# Fitting a helical minibinder to FlgC

How can a small protein cover exposed hydrophobic side chains while satisfying the charges beside them? That was the problem posed by a mostly helical site on FlgC, a flagellar basal-body rod protein from Alphaproteobacteria.

The target sequence: MAGNLSVSADIAVSGMKAQSERLRIISENMANADSIGIRPGEDPYRRQVVTFKDYIDKETGAKMVKVDKVVPDESQFPLKYDPNHPAANAEGYVAMPNVNPLIEMMDLKEAQRSYDANLSMMQTARDMNSKVLDLLK

The starting binder, 71 residues long: DDDDDDDDDAETFLKALATLEKHGIDDDDDIKAVEFLARRFEELGPDNPEEARRVRRRASFAIHDARRRLR

Predicted structure:
Amino acid sequence: MAGNLSVSADIAVSGMKAQSERLRIISENMANADSIGIRPGEDPYRRQVVTFKDYIDKETGAKMVKVDKVVPDESQFPLKYDPNHPAANAEGYVAMPNVNPLIEMMDLKEAQRSYDANLSMMQTARDMNSKVLDLLK
Amino acid sequence: DDDDDDDDDAETFLKALATLEKHGIDDDDDIKAVEFLARRFEELGPDNPEEARRVRRRASFAIHDARRRLR
Repeated sequence: MAGNLSVSADIAVSGMKAQSERLRIISENMANADSIGIRPGEDPYRRQVVTFKDYIDKETGAKMVKVDKVVPDESQFPLKYDPNHPAANAEGYVAMPNVNPLIEMMDLKEAQRSYDANLSMMQTARDMNSKVLDLLK
Repeated sequence: DDDDDDDDDAETFLKALATLEKHGIDDDDDIKAVEFLARRFEELGPDNPEEARRVRRRASFAIHDARRRLR
């Protein structure tokens, strides 16, 4: 019983860590939403995407989660006509980052909710474990 | 010389916050998201107390300003 509550807390911590790493990537995307190239035809910042992976913890057999990969978002860069910009191509178009602040805000809100849910589970598991240990005294 | 890991992380946070402000911090869920970002940046970000305070003050201002607009 106490061991199962400790495992439950560890599962929740794995989720919190995964969402914290996702937040780091979301922050990088937002910070670079206007990061345009400085040479003609140079690509701008490309949005990064986090993927998650389940794994089975060998000691407990519990399913846990971690960040699997951080990969570029392959969507096309939006084009903006600005022929005087240093990064304008021969046709006068500048490639803009494929970062949509609306999507990043949605991802941030999801990361916040998932993190808080895992935190609540961790706190509940630790509180229950403490109560079980008190009963065994 | 002038750049270290702590300064880069703070700059990332401040730029991310500027993007959120440009988009609009328009409701309570937006405010919660900004609070979450600031709190996690403090945990994940700078070991430098001055940069942590700078980040906290900037986030607090943005949140306070958004709450005033929502009244």

All structures and changes in binding here were predicted, and none was measured. Each step made several replacements in the reference, meaning the best design so far. Replaced residues always belonged to the binder, and the partners they touched to the target.

## The two contact helices

The first step was K22A/H23Q/F36Y. K22 had formed a salt bridge with target D34, H23 had touched P101, and F36 had lain among L23, L108, A111, Q112 and Y115. The calculation strongly disfavored the set. No reliable pose emerged, so any cost of burying the tyrosine hydroxyl remained a guess.

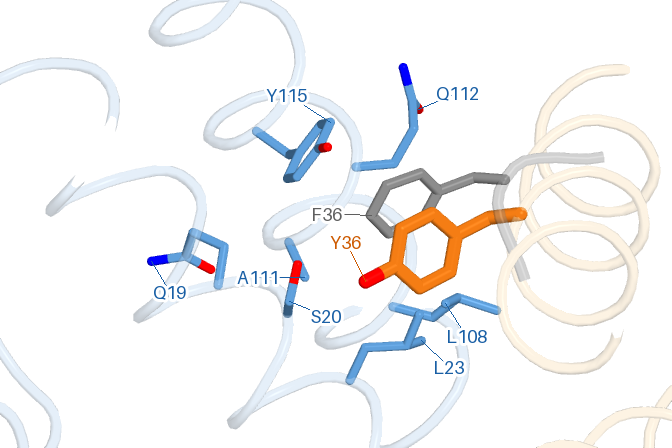
F36Y, laid onto the earlier pose near target L23, L108 and Y115, with the old side chain gray, the new orange and the target blue. Each close-up shows one of several predicted models, with close polar atoms joined by dashes; the discussion ignores those that don't recur across predictions.

L20F/L44F enlarged two leucines: L20 had rested against target M30, M105 and L108, while L44 had lacked a steady partner. The change was computed to be neutral. F20 kept the same partners and F44 only grazed S20, so the rings apparently added little.

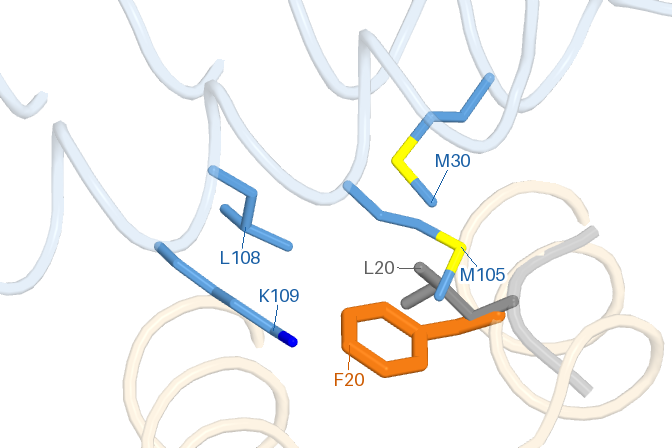
L20F beside target M30, M105 and L108.

T12K/K22N replaced a threonine lying on target S27 and E28, and the lysine paired with D34. This was disfavored by the calculation. K12 only skimmed the surface and N22 lost the salt bridge; either loss could have mattered.

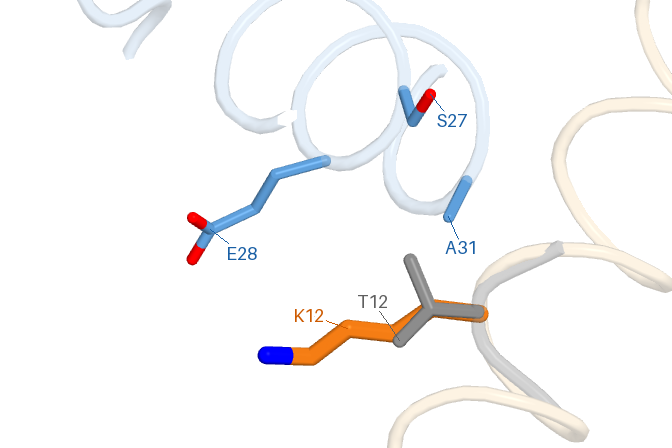
T12K near target S27, E28 and A31.

Next came T19W/D30M/R40N. T19 had touched target M30 and P101, hydrogen-bonding to the M30 backbone; D30 had paired with K109; R40 had hydrogen-bonded to S20 and Y115. The result was computed to be unfavorable. W19 reached A33 and E104, but of those polar links only the one to S20 survived, and the added contacts probably could not compensate.

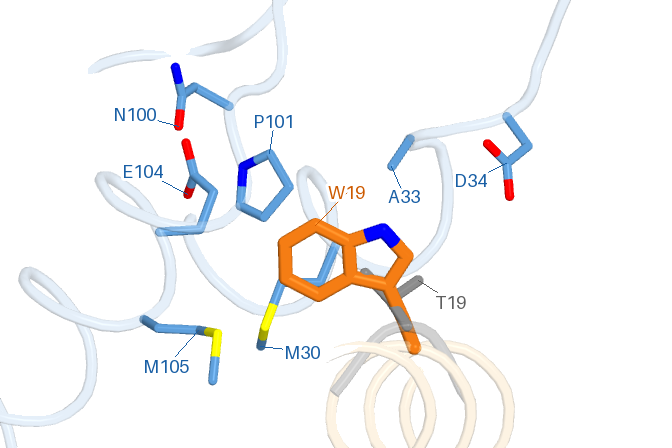
T19W with target M30, A33, P101 and E104.

A33K/L37I/L44Y altered the alanine against target L108, the leucine against L23, and the unengaged L44. It was strongly disfavored by the calculation, and the binder could not be placed with confidence. A long, charged lysine may have fitted poorly where a methyl group had met leucine.

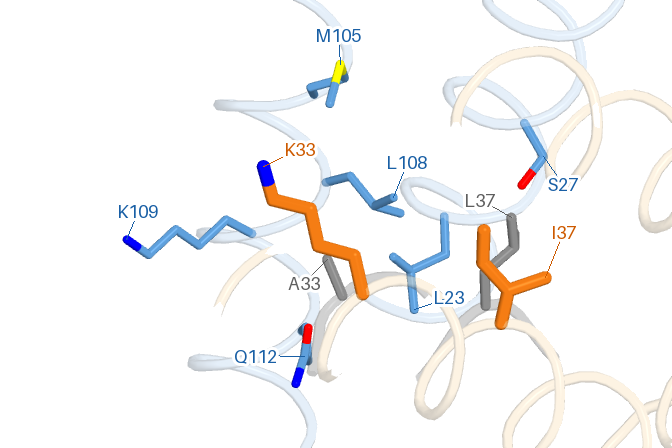
A33K and L37I near target L23, L108 and K109.

## Around target Y115 and M30

In D28E/F36W, D28 had made no lasting contact, whereas F36 had occupied the patch between target L23, L108 and Y115. The pair was favored by the calculation and became the reference. W36 kept all the phenylalanine's partners, E28 stayed free, and binder A33 gained target K109. The broader indole plausibly covered the patch better, although it was never tested alone.

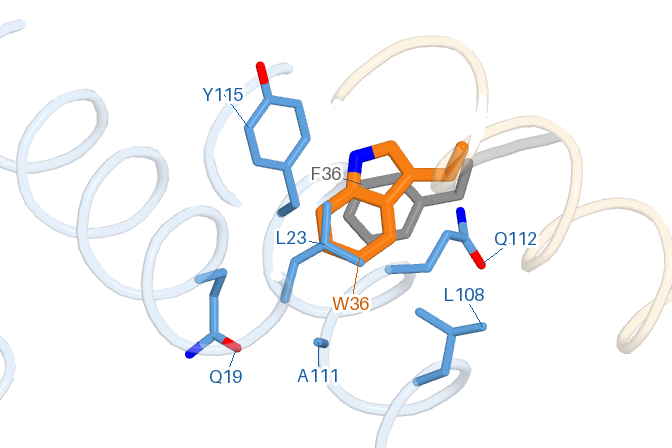
F36W among target L23, L108, A111, Q112 and Y115.

A16Y/T19V/D27V/L44W followed. A16 had sat against target S27 and M30, T19 had bonded to the M30 backbone, D27 had paired with K109, and L44 had brushed R24. The combination was computed to be strongly unfavorable and gave no dependable pose. Crowding at position 16 was one possible cause, and the valines' inability to make those polar links another.

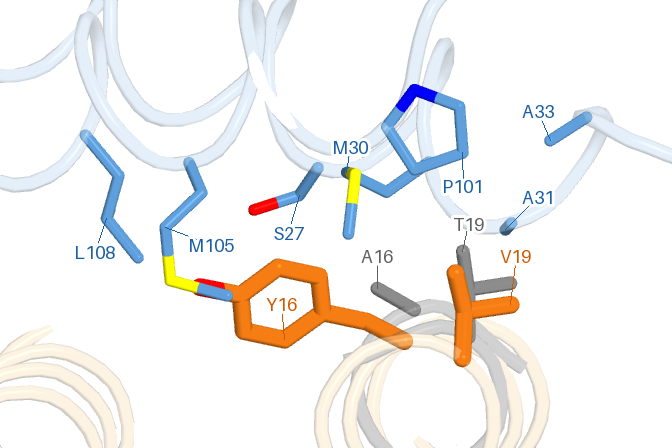
A16Y and T19V near target S27, M30 and P101.

D9T/D29E/K32R/R40M changed four charged residues. D9 had paired with target R24, D29 had touched K109, K32 had grazed Q112, and R40 had lain on L23 and Y115, hydrogen-bonding to the latter. Computed to be favorable, all four were carried forward. M40 kept the packing without the hydrogen bond, the other three made only light contact, and binder R39 gained a salt bridge to target D116. A flexible nonpolar chain may have suited this surface, but the credit could not be divided.

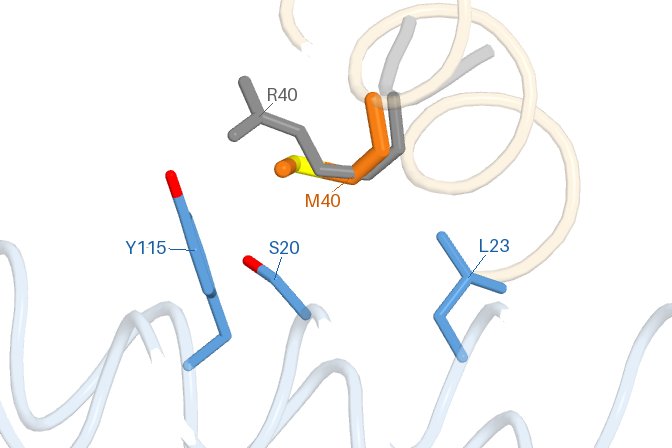
R40M beside target S20, L23 and Y115.

## The hydrophobic patches and their polar rim

Before K15H/L20F/K22R/L44A, K15 had touched target A31; L20 had met M30, M105 and L108; K22 had paired with D34; and L44 had reached S20. The calculation disfavored this step. H15 kept A31, but F20 lost M30, and R22 and A44 had no steady partners. Binder T19 also lost its hydrogen bond, suggesting that the first helix had shifted.

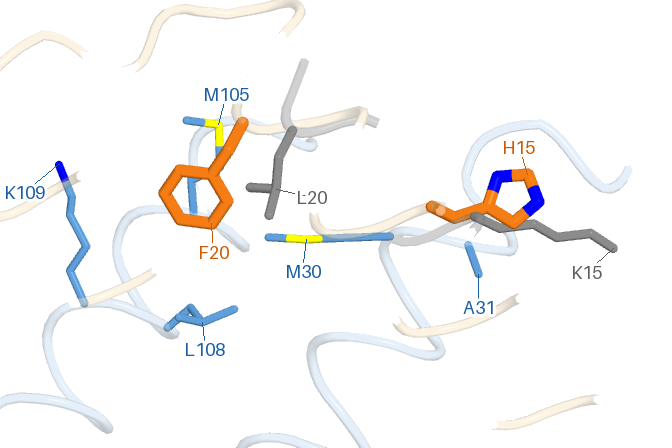
L20F and K15H with target M30, A31, M105 and L108.

E29D/W36F/L37F/M40L reworked the second helix, where E29 had brushed target K109 and R113, W36 and M40 had shared L23 and Y115, and L37 had touched L23. It was computed to be unfavorable. F37 and L40 held their predecessors' partners, but F36 no longer reached L23, perhaps because of its smaller ring.

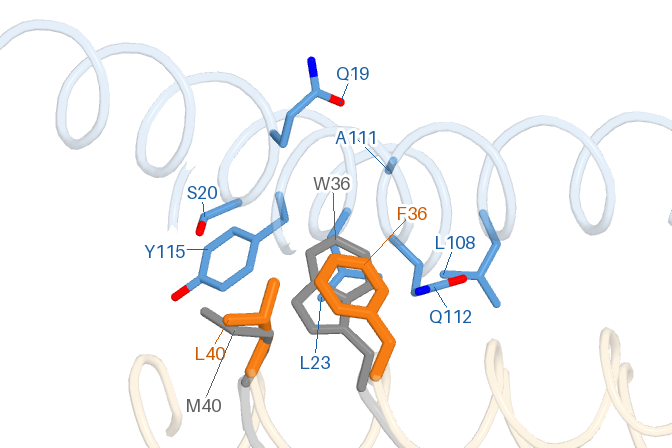
W36F and M40L near target S20, L23 and Y115.

T19F/D30I/L37V/E43K replaced the hydroxyl bonded to target M30, the carboxylate paired with K109, a leucine on L23 and a glutamate grazing Y115. The calculation disfavored it by a wide margin. F19 and I30 still packed but lacked the polar links, V37 made only slight contact, and binder R39 lost target D116. New salt bridges from binder D27 and E29 to K109 apparently did not repay these losses.

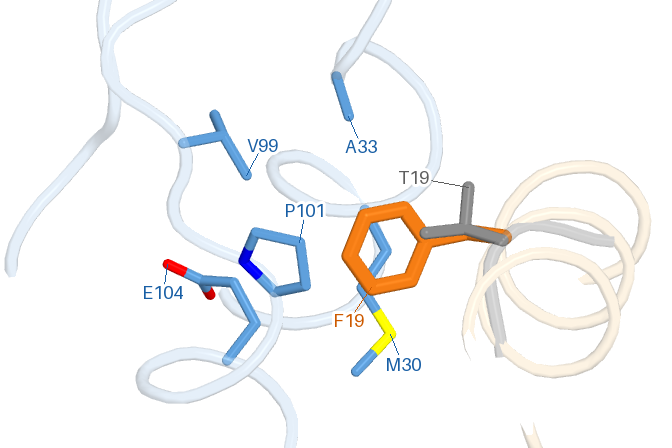
T19F beside target M30, A33, P101 and E104.

In F13Y/K22N, F13 had leaned on target L23 and K22 had paired with D34. The calculation showed no real preference, and the reference stayed. Y13 lay against S27 instead, while N22 had no steady partner. The salt bridge therefore seemed dispensable, unless the tyrosine had offset its loss.

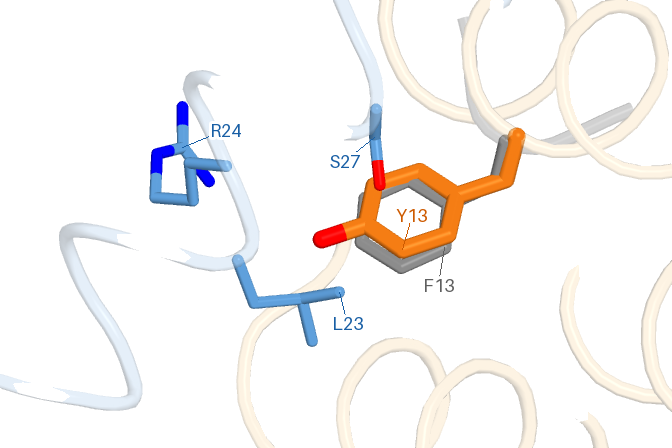
F13Y near target L23, R24 and S27.

T9E/G24P/W36F/H64R involved light contacts from T9 to target R24 and from G24 to M105, the tryptophan's broad patch, and an unengaged histidine. This was computed to be highly unfavorable. E9 gained a salt bridge to R24 and F36 kept its partners, but binder F13 lost target L23 and binder H23 lost target L102. The smaller ring, or a proline constraining the loop, might have been responsible.

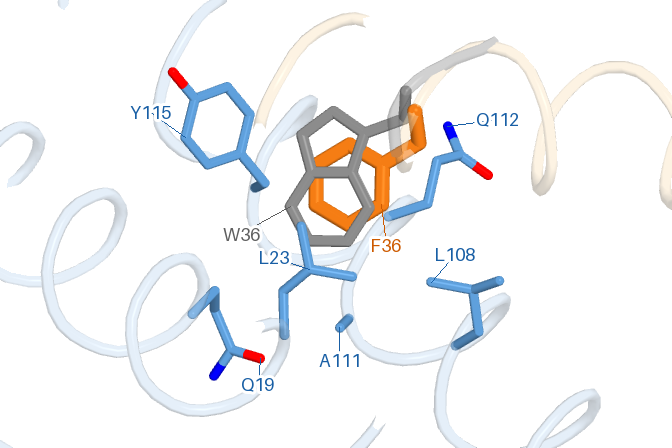
W36F among target L23, L108, Q112 and Y115.

Then came T12V/D30W/M40I. T12 had touched target S27 and E28, D30 had met M105 and K109, and M40 had covered L23 and Y115. The step was heavily disfavored by the calculation. V12 and I40 retained their partners, whereas W30 lost the K109 salt bridge, and binder L20 and A33 each lost a contact. Bulk in place of charge may have disturbed the neighboring packing.

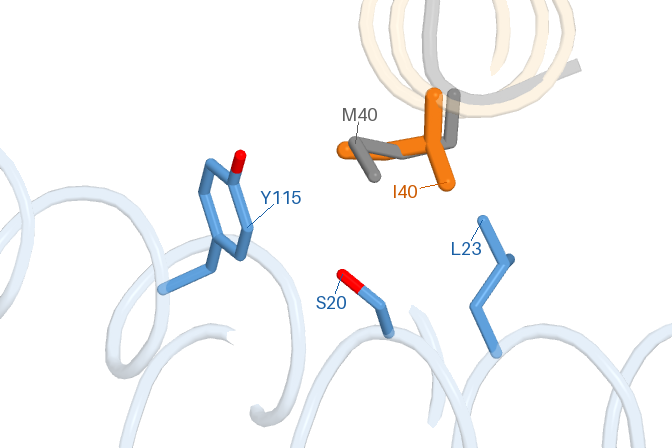
M40I with target S20, L23 and Y115.

## The interface edge and the scaffold behind it

H23L/R32T/L37W altered a histidine on target P101 and L102, an arginine skimming Q112, and a leucine on L23. It was computed to be about neutral and was not retained. Binder L23 added target M105, while W37 added M30, L108 and a hydrogen bond to S27. Contacts lost by binder F13, L20 and R39 possibly cancelled those gains.

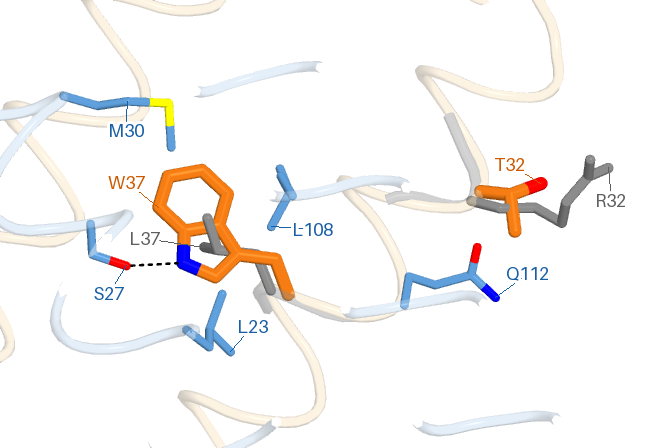
L37W and R32T near target L23, S27, M30 and Q112.

D7E/E51L/L70M changed three residues without steady target partners, one in the first helix and two in the third. The calculation favored the set, which became the reference. None of the new side chains engaged the target, and binder H23 lost target L102, so the contacts did not explain the result.

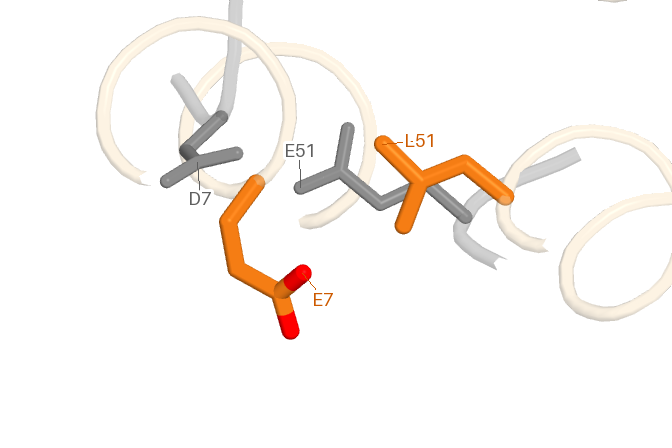
D7E and E51L, with no target residue close enough to be drawn.

## What the FlgC surface asked of a binder

The best design carried D7E/D9T/D28E/D29E/K32R/F36W/R40M/E51L/L70M. It was strongly favored over the start by the calculation, with a confidently predicted interface.

Its sequence: DDDDDDEDTAETFLKALATLEKHGIDDEEDIRAVEWLARMFEELGPDNPELARRVRRRASFAIHDARRRMR

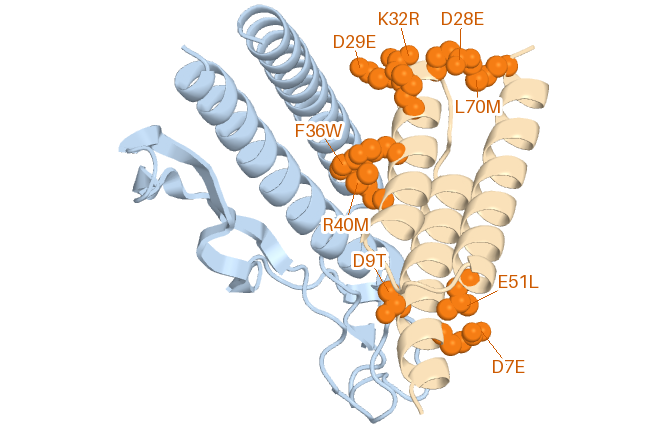
The whole final complex, with the target pale blue, the binder pale orange and side chains that differ from the start as orange spheres.

Because replacements always came in groups, lessons about single positions remained inferences. The predictions favored a hydrophobic center: a broad tryptophan at binder position 36, flexible methionine at 40 against target L23 and Y115, and leucines retained at 20 and 37. Small residues stayed at 12, 16 and 33, close against the target helices.

Around that center, they favored specific polar partners: the binder's T19 hydroxyl for the target M30 backbone, and its D30 carboxylate for K109. Binder E29 and R39 added salt bridges to target R113 and D116, while the evidence for needing binder K22 was mixed.

The predictions went against sets that put hydrophobic residues at 19 or 30, bulk at 16 or 33, proline at 24, or phenylalanine back at 36. Extra nonpolar contact did not improve predicted binding when it came at the expense of the polar links from T19 and D30.